# A Nanobody at a Helix-and-Strand Site on an Archaeal Nucleotidyltransferase

A single glutamate gave this site its character. It projected from a helix of the target, a nucleotidyltransferase from Methanomicrobiales, where greasy side chains lay close by, so a binder had to satisfy a negative charge and cover a nonpolar surface at once. The binder was a nanobody, a single antibody domain that makes contact mainly through three loops, CDR1, CDR2 and CDR3. Every structure here was modelled, and every effect on binding is a prediction drawn from those models, not a measurement.

Target sequence: MVGPRTVQEHKRRLESELQVFVDHWSRDPSIKKIILFGSVARGDVHRSSDLDLIIIQETDKKFLSRLEPFYRDARIAMDILVYTPEEFAAMMEGVFLKNALRDGVVIYEAGTGKRRKQMAETSGA

Starting nanobody: QVQLVESGGGSVQAGGSLRLSCAASGSIRRFFYMAWFRQAPGKGREGVAVITALGTSRDAVKGRFTISQDNAKNTLYLQMNSLKPEDTAMYYCAAPPRLREDSEQLTAEEYDYWGQGTQVTVSS

Structure prediction before any mutation:
Amino acid sequence: MVGPRTVQEHKRRLESELQVFVDHWSRDPSIKKIILFGSVARGDVHRSSDLDLIIIQETDKKFLSRLEPFYRDARIAMDILVYTPEEFAAMMEGVFLKNALRDGVVIYEAGTGKRRKQMAETSGA
Amino acid sequence: QVQLVESGGGSVQAGGSLRLSCAASGSIRRFFYMAWFRQAPGKGREGVAVITALGTSRDAVKGRFTISQDNAKNTLYLQMNSLKPEDTAMYYCAAPPRLREDSEQLTAEEYDYWGQGTQVTVSS
């Protein structure tokens, strides 16, 4: 018996929804990076798979308040975490985030359009 | 943050085969899709094949080339069969920071990370 959606059809649905998500949020200059992680990023896709996303955003909002805009128009199941660039850099030393990102897939990265310093050796590490 | 290094190019007679490799390294070295491009003398960079992290792929050479990946090795492959002199070009692997509509996945302007290329020469 053929179910309503095959694994391949679900993969295409997930890819399409990721494209819509990125097209929308890439227009917001506060969004610096979007990373897919979890079982889908590892290639373990099944008919009920959802998306696990990490978003790197410059924001003054508290952690949980960052989520509402991303879920407002969600069309598929997503689990979203939002970190500022500074929080993300600091948390890269944590076991959970380091392991999650080992298989992480960058789906969006903002251009660097900056006159920020490029003296990489002077970072606050 | 990512470095891409191609290998596997060379000279081959028409009808032959080659397999190109692209090794990715860096802190975060996987992208939602990656692609192979080529540039023949006097021409622009032309999209050859693209594959997503979920394994969906397509090509622009009527099935003669197959793109694949080994996520454990962070390596992208291009198996090139039934090579023709017209396939002579510098071949590049590329990764975008931006995920765009499907029609733009073989457009070079959507890619920011590039290898230095590997030459493929097909003689008659």
């Amino acid at each position: 018996m053929v179910g309503p959606r095959t694994v391949q059809e679900h993969k295409r649905r997930l890819e399409s929804e990721l494209q819509v998500f990125v097209d929308h949020w890439s227009r917001d200059p506060s969004i610096k990076k979007i990373i897919l992680f979890g079982s889908v990023a590892r290639g373990d896709v099944h008919r009920s798979s959802d998306l696990d996303l990490i978003i790197i955003q410059e924001t003054d909002k508290k952690f949980l308040s960052r989520l509402e805009p991303f879920y407002r128009d969600a069309r598929i199941a997503m689990d979203i975490l939002v970190y500022t660039p500074e929080e993300f850099a600091a948390m890269m030393e944590g076991v959970f985030l380091k392991n999650a990102l080992r298989d992480g897939v960058v789906i969006y990265e903002a251009g660097t359009g900056k006159r920020r310093k490029q003296m990489a050796e002077t970072s606050g590490a | 943050q990512v470095q891409l290094v191609e290998s596997g190019g060379g000279s081959v007679q028409a009808g032959g085969s080659l397999r190109l490799s692209c090794a990715a390294s860096g802190s975060i070295r996987r992208f939602f899709y990656m692609a192979w491009f080529r540039q023949a003398p006097g021409k622009g960079r032309e999209g050859v094949a693209v594959i997503t992290a979920l394994g969906t792929s397509r090509d622009a050479v009527k099935g003669r080339f197959t793109i694949s990946q080994d996520n454990a090795k962070n390596t992208l492959y291009l198996q090139m069969n039934s090579l023709k002199p017209e396939d002579t070009a510098m071949y590049y692997c590329a990764a975008p920071p931006r995920l765009r509509e499907d029609s733009e996945q073989l457009t070079a302007e959507e890619y920011d990370y590039w290898g230095q290329g590997t030459q493929v020469t097909v003689s008659s």

Residues are numbered sequentially along each chain, so the nanobody numbers do not follow an antibody scheme. The glutamate is the target's Glu15. In the starting model, the binder's Thr52 and Thr56 (CDR2) hydrogen-bonded to it, while Phe32 (CDR1) and Leu54 (CDR2) packed against it. Leu99 (CDR3) covered the target's Leu18, Gln19 and Ile107 and paired backbone to backbone with Ile107, on a strand. Arg30 (CDR1) reached the backbone of the target's Ala41 and Asp103. This design served as the running best at the outset.

## 1. L54I + P97R + L99R

Binding to the target was assessed for the L54I + P97R + L99R mutant, which was predicted to bind less strongly than the running best. The starting design was kept. Leu54 had packed on the target's Glu15 and Val40, Pro97 on Glu109, and Leu99 on Leu18, Gln19 and Ile107. None of the three replacements could be placed reliably. A likely problem was L99R, which put a charge where a nonpolar side chain had sat against Leu18 and Ile107, but the substitutions were not separated.

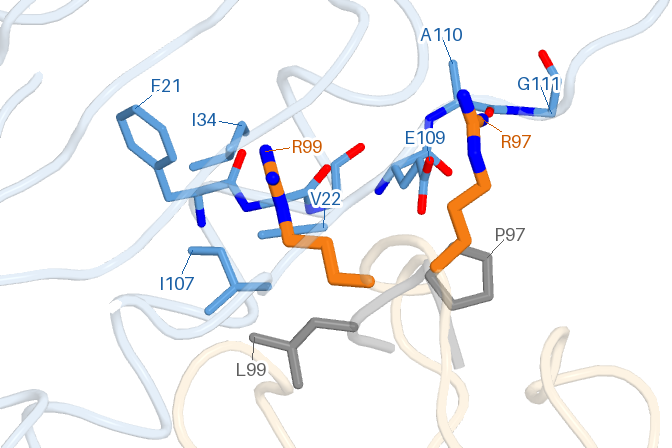
P97R and L99R in CDR3, laid onto the earlier pose, with target residues including Val22, Ile107 and Glu109; the old side chains are gray, the new ones orange and the target's blue. Here and below, any dashes link polar atoms that lie close in one sampled model; only those that persist from model to model count as bonds in the text.

## 2. T56L

T56L in the binder was expected to lower affinity for the target, and the running best stayed unchanged. Thr56, in CDR2, had hydrogen-bonded to the target's Glu15. Leucine's nonpolar side chain cannot make such a bond, which may have been the cost. The model did not settle on a dependable position for Leu56, so it could not show whether new packing offered any compensation.

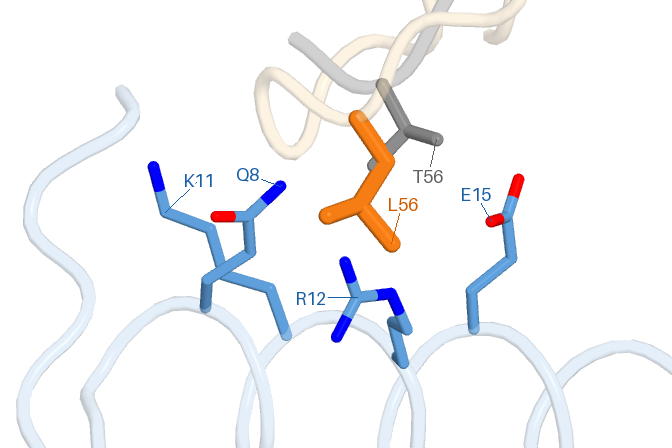
T56L in CDR2, with the target's Gln8, Lys11, Arg12 and Glu15.

## 3. L54M + T56V + R98V

Relative to the running best, L54M + T56V + R98V was predicted to bind worse, and it was set aside. The original Leu54 packed on the target's Glu15 and Val40, Thr56 hydrogen-bonded to Glu15, and Arg98 lay against Tyr108. The new side chains had no trustworthy placement. Valine at 56 could not have kept the threonine's hydrogen bond, a plausible loss, though any of the three substitutions might have been responsible.

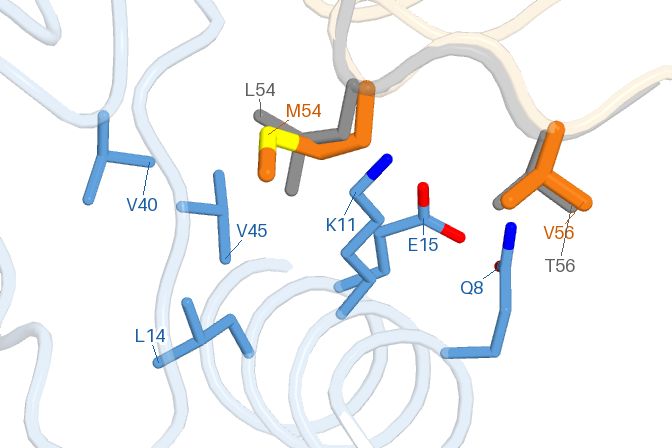
L54M and T56V in CDR2, laid onto the earlier pose, with target residues including Lys11, Glu15 and Val40.

## 4. Y113H

Honestly, the Y113H mutant looked like a step backward in the predictions, so the running best was retained. Tyr113, in CDR3, had hydrogen-bonded to the target's Glu109. Histidine is also polar but smaller, and it may not have restored that bond. Its position was too uncertain to confirm this.

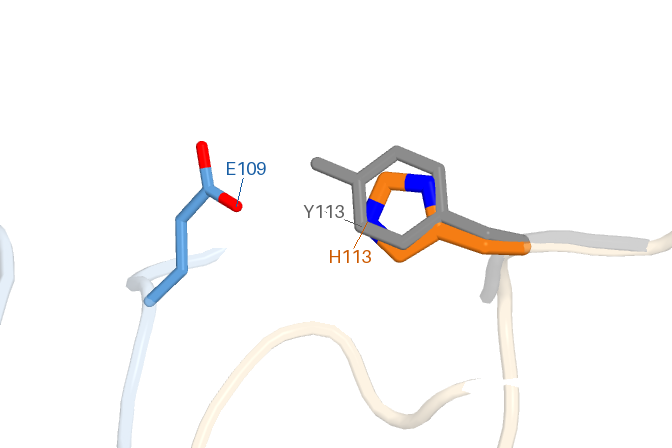
Y113H in CDR3, laid onto the earlier pose, with the target's Glu109.

## 5. F31M + T52L + L54E

The sequence containing F31M + T52L + L54E was predicted to bind the target more loosely, and it was not carried forward. Phe31 had packed on the target's Val106, Thr52 had both hydrogen-bonded to and packed on Glu15, and Leu54 had packed on Glu15 and Val40. The replacements were not confidently modelled. L54E probably hurt by bringing a second negative charge near Glu15, but the trial could not divide the blame.

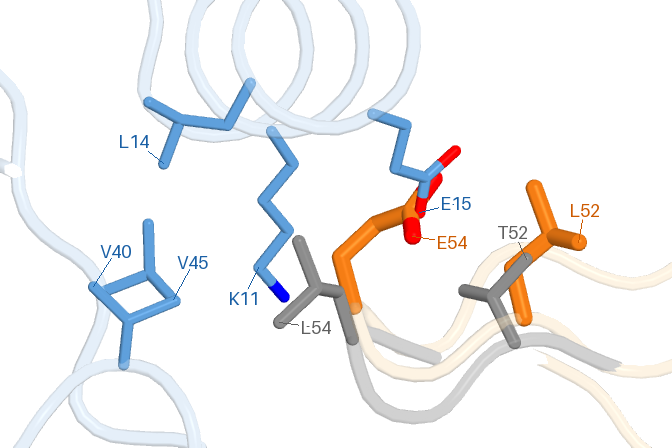
T52L and L54E in CDR2, laid onto the earlier pose, with target residues including Lys11, Glu15 and Val40.

## 6. L99W

Benchmarked against the running best, the L99W mutant ranked lower for predicted binding, and Leu99 stayed. That leucine had packed on the target's Leu18, Gln19 and Ile107 while its backbone paired with Ile107. Tryptophan is nonpolar enough for such surroundings but much larger, so excess bulk is a reasonable suspicion. The model offered no firm placement to test it.

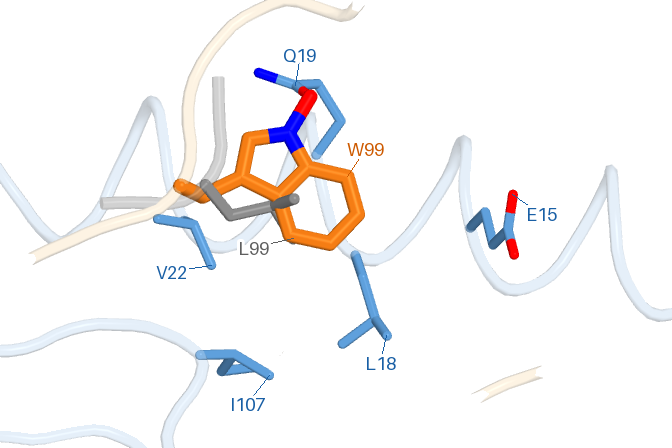
L99W in CDR3, with the target's Glu15, Leu18, Gln19, Val22 and Ile107.

## 7. I28L

Binding to the target was again what was assessed, and the I28L mutant was predicted to bind less strongly than the running best, which therefore stood. Ile28, in CDR1, had packed on the target's Val106. Leucine is equally nonpolar and has the same number of atoms, so neither polarity nor size accounts for the result. With Leu28 unresolved in the model, the contacts left it unexplained.

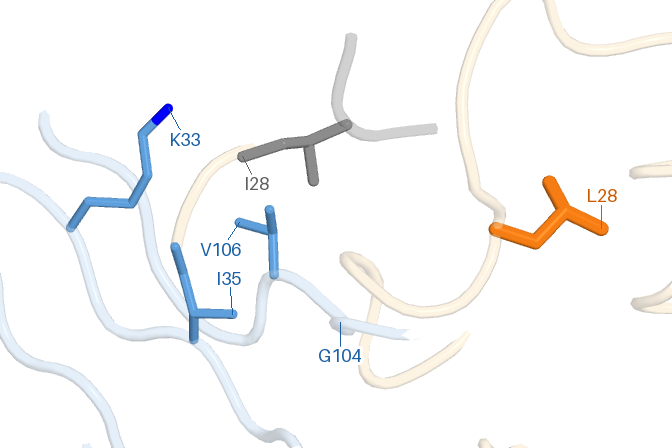
I28L in CDR1, laid onto the earlier pose, with the target's Lys33, Ile35, Gly104 and Val106.

## 8. T56L + L99I + R100L

T56L + L99I + R100L in the binder was expected to raise affinity for the target, and this mutant became the running best. Leu56 gave up Thr56's hydrogen bond to the target's Glu15 and packed on Lys11 and Arg12 instead. Ile99 kept all of Leu99's listed contacts. Arg100 had only grazed Gln19, whereas Leu100 hydrogen-bonded to it through its backbone. Elsewhere, Leu54 lost its packing on Val40.

The new contacts at 56 and 100 may have contributed, but the gain belonged to the set. T56L had fared worse alone, so its value appeared to depend on its partners.

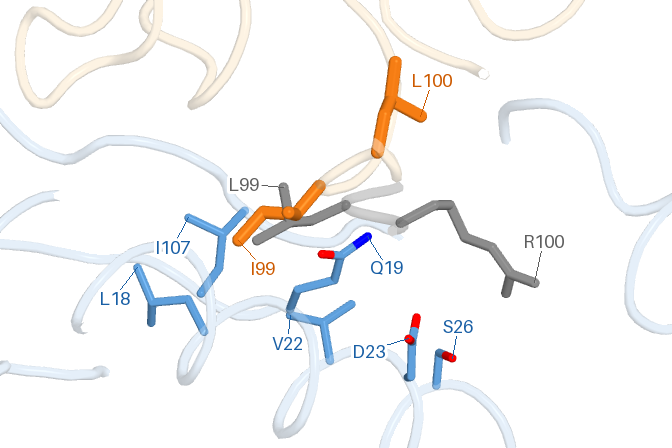
L99I and R100L in CDR3, with target residues including Leu18, Gln19, Val22 and Ile107.

## 9. L54Y

Relative to the running best, L54Y was predicted to bind far worse, and Leu54 was kept. In the model of that design, Leu54 packed on the target's Lys11 and Glu15 and hydrogen-bonded to Lys11 through its backbone. Tyrosine is bulkier, and its large ring may not have fitted where leucine did. The mutant's uncertain pose left that as an inference.

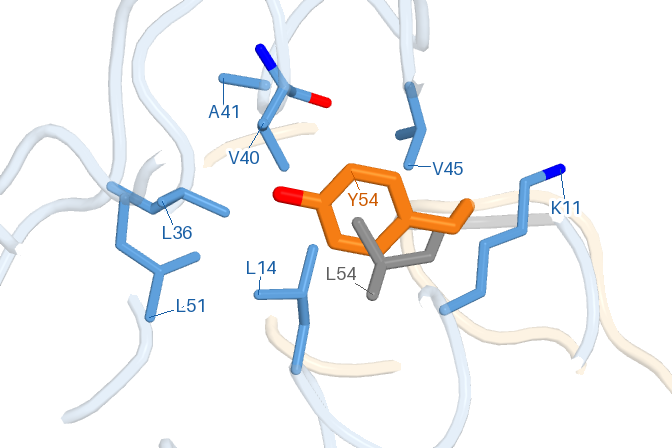
L54Y in CDR2, laid onto the earlier pose, with target residues including Lys11, Leu14 and Val40.

## 10. Y33A

Honestly, the Y33A mutant looked like an improvement in the predictions, and it became the running best. Tyr33, in CDR1, had hydrogen-bonded to the target's Glu15; Ala33 had no steady contact with the target at all. Around it, Arg30 now packed on Asp103, and Leu54 packed on Leu14 and Val40. Against these gains, Ile28 lost its packing on Val106, and Arg30 and Phe32 lost their backbone pairings with the same residue.

The smaller side chain may have let its neighbors resettle, but the mixed contacts did not clearly explain the gain.

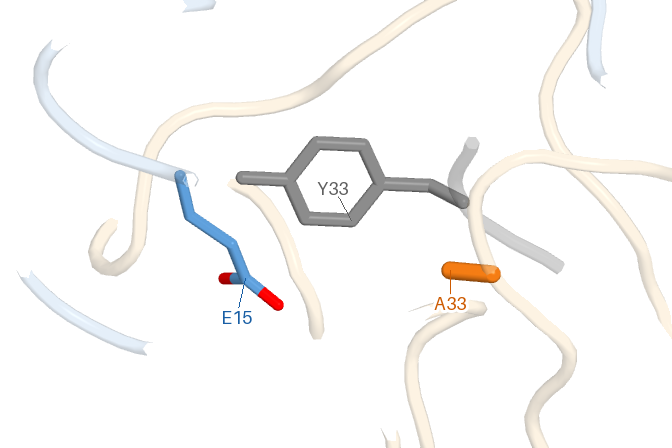
Y33A in CDR1, with the target's Glu15.

## 11. T52S

The sequence containing T52S was predicted to bind the target more loosely, so Thr52 remained. Serine preserved the hydrogen bond to the target's Glu15 but not threonine's packing against it. Serine is threonine without one methyl group, and the loss of that small nonpolar contact probably accounted for the predicted decline.

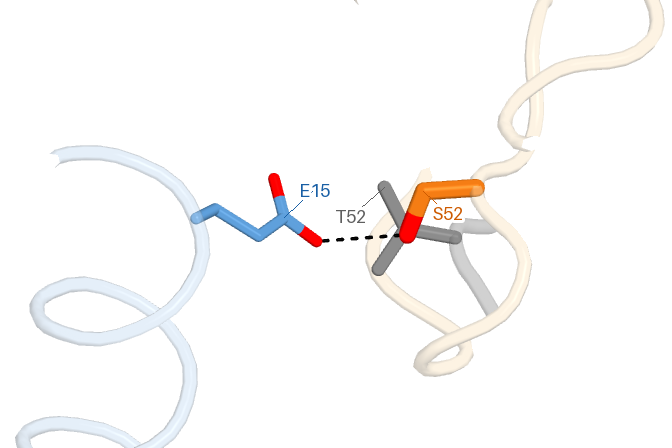
T52S in CDR2, with the target's Glu15.

## 12. R98Q

Benchmarked against the running best, the R98Q mutant ranked higher for predicted binding, and it was carried forward as the running best. Arg98, in CDR3, had packed on the target's Tyr108 and Gly113; Gln98 kept only the Tyr108 contact. Leu100 gained a backbone hydrogen bond to Gln19, while Glu101 lost its packing there. Since the target's Lys114 and Arg115 lay nearby, removing the binder's positive charge may have eased repulsion.

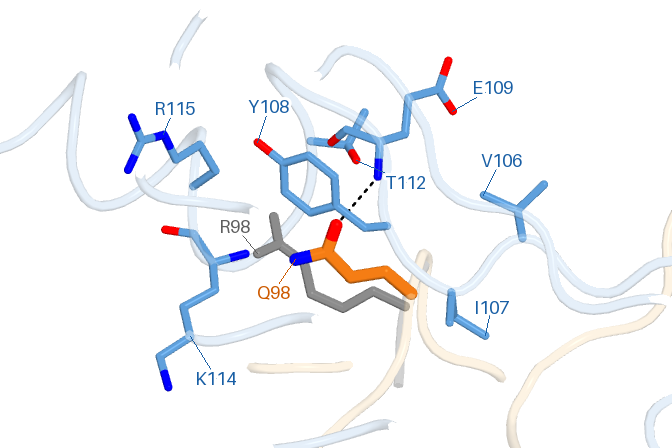
R98Q in CDR3, with target residues including Tyr108, Thr112, Lys114 and Arg115.

## 13. T52F

When binding to the target was assessed for the T52F mutant, it was predicted to bind far less strongly than the running best. Thr52 was retained, with its hydrogen bond to and packing on the target's Glu15. Phenylalanine is large and nonpolar and cannot replace that bond with its side chain, a probable reason for the large predicted drop. No reliable pose emerged for Phe52.

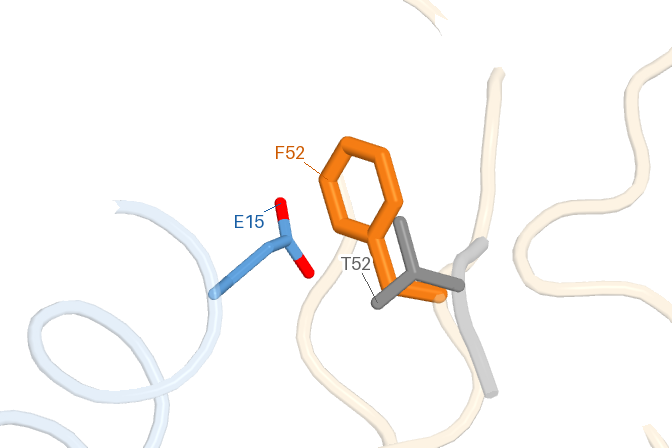
T52F in CDR2, laid onto the earlier pose, with the target's Glu15.

## 14. R30T + I99L + D112Y

R30T + I99L + D112Y in the binder was expected to lower affinity for the target by a large margin, and the running best stood. Arg30 had hydrogen-bonded to the backbone of the target's Ala41 and packed on Asp103 and Val105; Thr30 made only passing contact in that area. Leu99 kept most of Ile99's contacts but lost Val22. Tyr112 gained a hydrogen bond to, and packing on, the target's Arg116.

That gain evidently did not compensate. Losing Arg30's positive charge beside Asp103 was a likely cost, though not one isolated here.

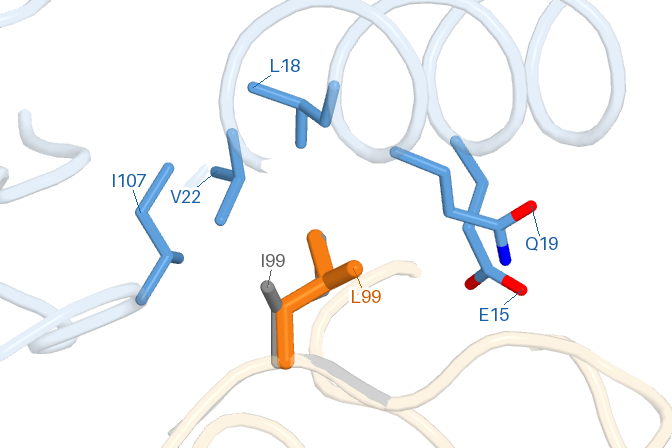
I99L in CDR3, with the target's Glu15, Leu18, Gln19, Val22 and Ile107.

## 15. R30G + L54I + L56Y

Relative to the running best, R30G + L54I + L56Y was predicted to bind far worse, and none of it was adopted. Arg30 had held the backbone of the target's Ala41, Leu54 had packed on Lys11, Leu14, Glu15 and Val40, and Leu56 on Lys11, Arg12 and Glu15. The replacements were not dependably placed. Glycine has no side chain with which to replace Arg30's contacts, a probable part of the loss, but the three effects remained entangled.

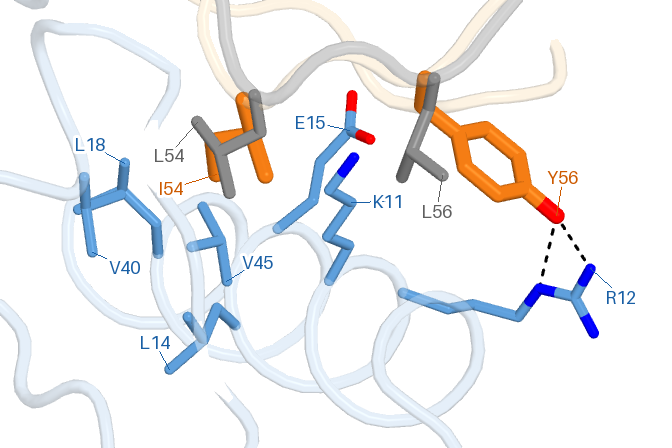
L54I and L56Y in CDR2, with target residues including Lys11, Arg12, Glu15 and Val40.

## 16. L56T

Honestly, the L56T mutant looked like a step backward in the predictions, and Leu56 was kept. Thr56 regained a hydrogen bond to the target's Glu15 and packed on it, but lost leucine's packing on Lys11 and Arg12. In this later design, that broader nonpolar contact seemed worth more than the hydrogen bond. The opposite exchange had looked unfavorable in the starting design, so the predicted preference at 56 depended on the surrounding sequence.

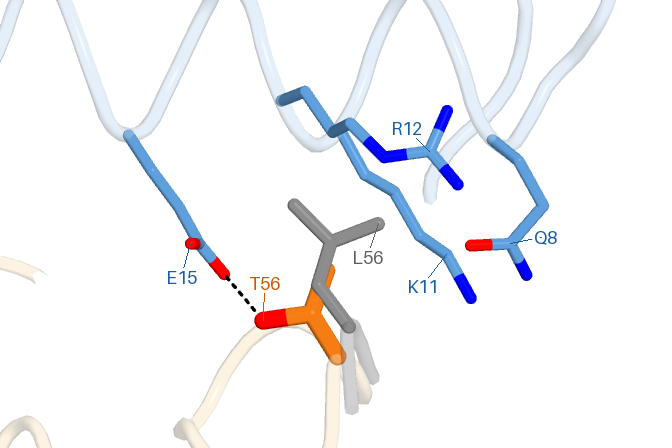
L56T in CDR2, with the target's Gln8, Lys11, Arg12 and Glu15.

## The final design

The overall best was the R98Q mutant from the twelfth trial, which also carried T56L, L99I, R100L and Y33A. It was predicted to bind far better than the starting design, with moderate confidence in its modelled interface.

Final nanobody: QVQLVESGGGSVQAGGSLRLSCAASGSIRRFFAMAWFRQAPGKGREGVAVITALGLSRDAVKGRFTISQDNAKNTLYLQMNSLKPEDTAMYYCAAPPQILEDSEQLTAEEYDYWGQGTQVTVSS

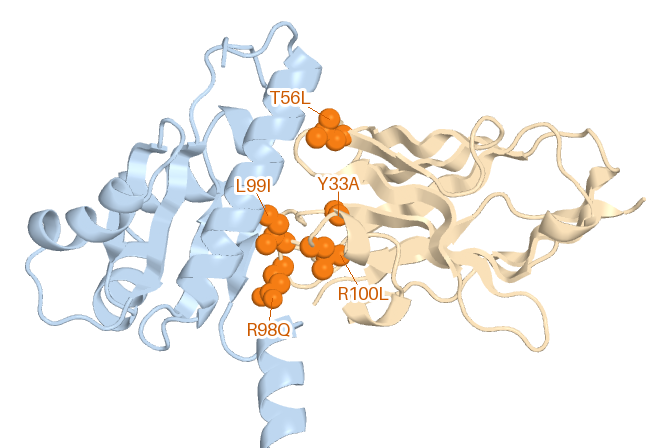
The whole final complex, with the target in pale blue, the binder in pale orange and the side chains that differ from the start as orange spheres.

## What this target wants from a binder

The predictions favored a small side chain at 52 that could both hydrogen-bond to and pack on the target's Glu15. Threonine did both; serine kept only the bond and was predicted to fare worse, and phenylalanine much worse. At 54, leucine was the best residue tried. Tyrosine was strongly disfavored by itself, while isoleucine, methionine and glutamate appeared only in losing combinations. Leucine at 56 was favored in the later design, but not when introduced alone at the start.

At 99, the models favored a mid-sized nonpolar residue facing Leu18, Val22 and Ile107. Isoleucine belonged to a successful set, tryptophan alone ranked lower, and arginine lost in company. Arg30 appeared valuable for its reach to Ala41 and its charge near Asp103, although both replacements were tested alongside other changes. Uncharged glutamine at 98 was preferred to arginine, perhaps because the target's basic Lys114 and Arg115 lie near. Alanine at 33 was preferred to tyrosine, for reasons the contacts left unclear.

The predictions advise against oversized side chains at 52, 54 and 99, and against giving up Arg30 without a replacement for its contacts. Extra negative charge near Glu15 also deserves caution: in the final model the binder's Asp102 already sat close to it, and Glu101 close to Asp23, though Asp102 also hydrogen-bonded to Gln19. The broader lesson is that a substitution should be judged in its setting, since the same leucine at 56 was predicted to hurt one design and help another.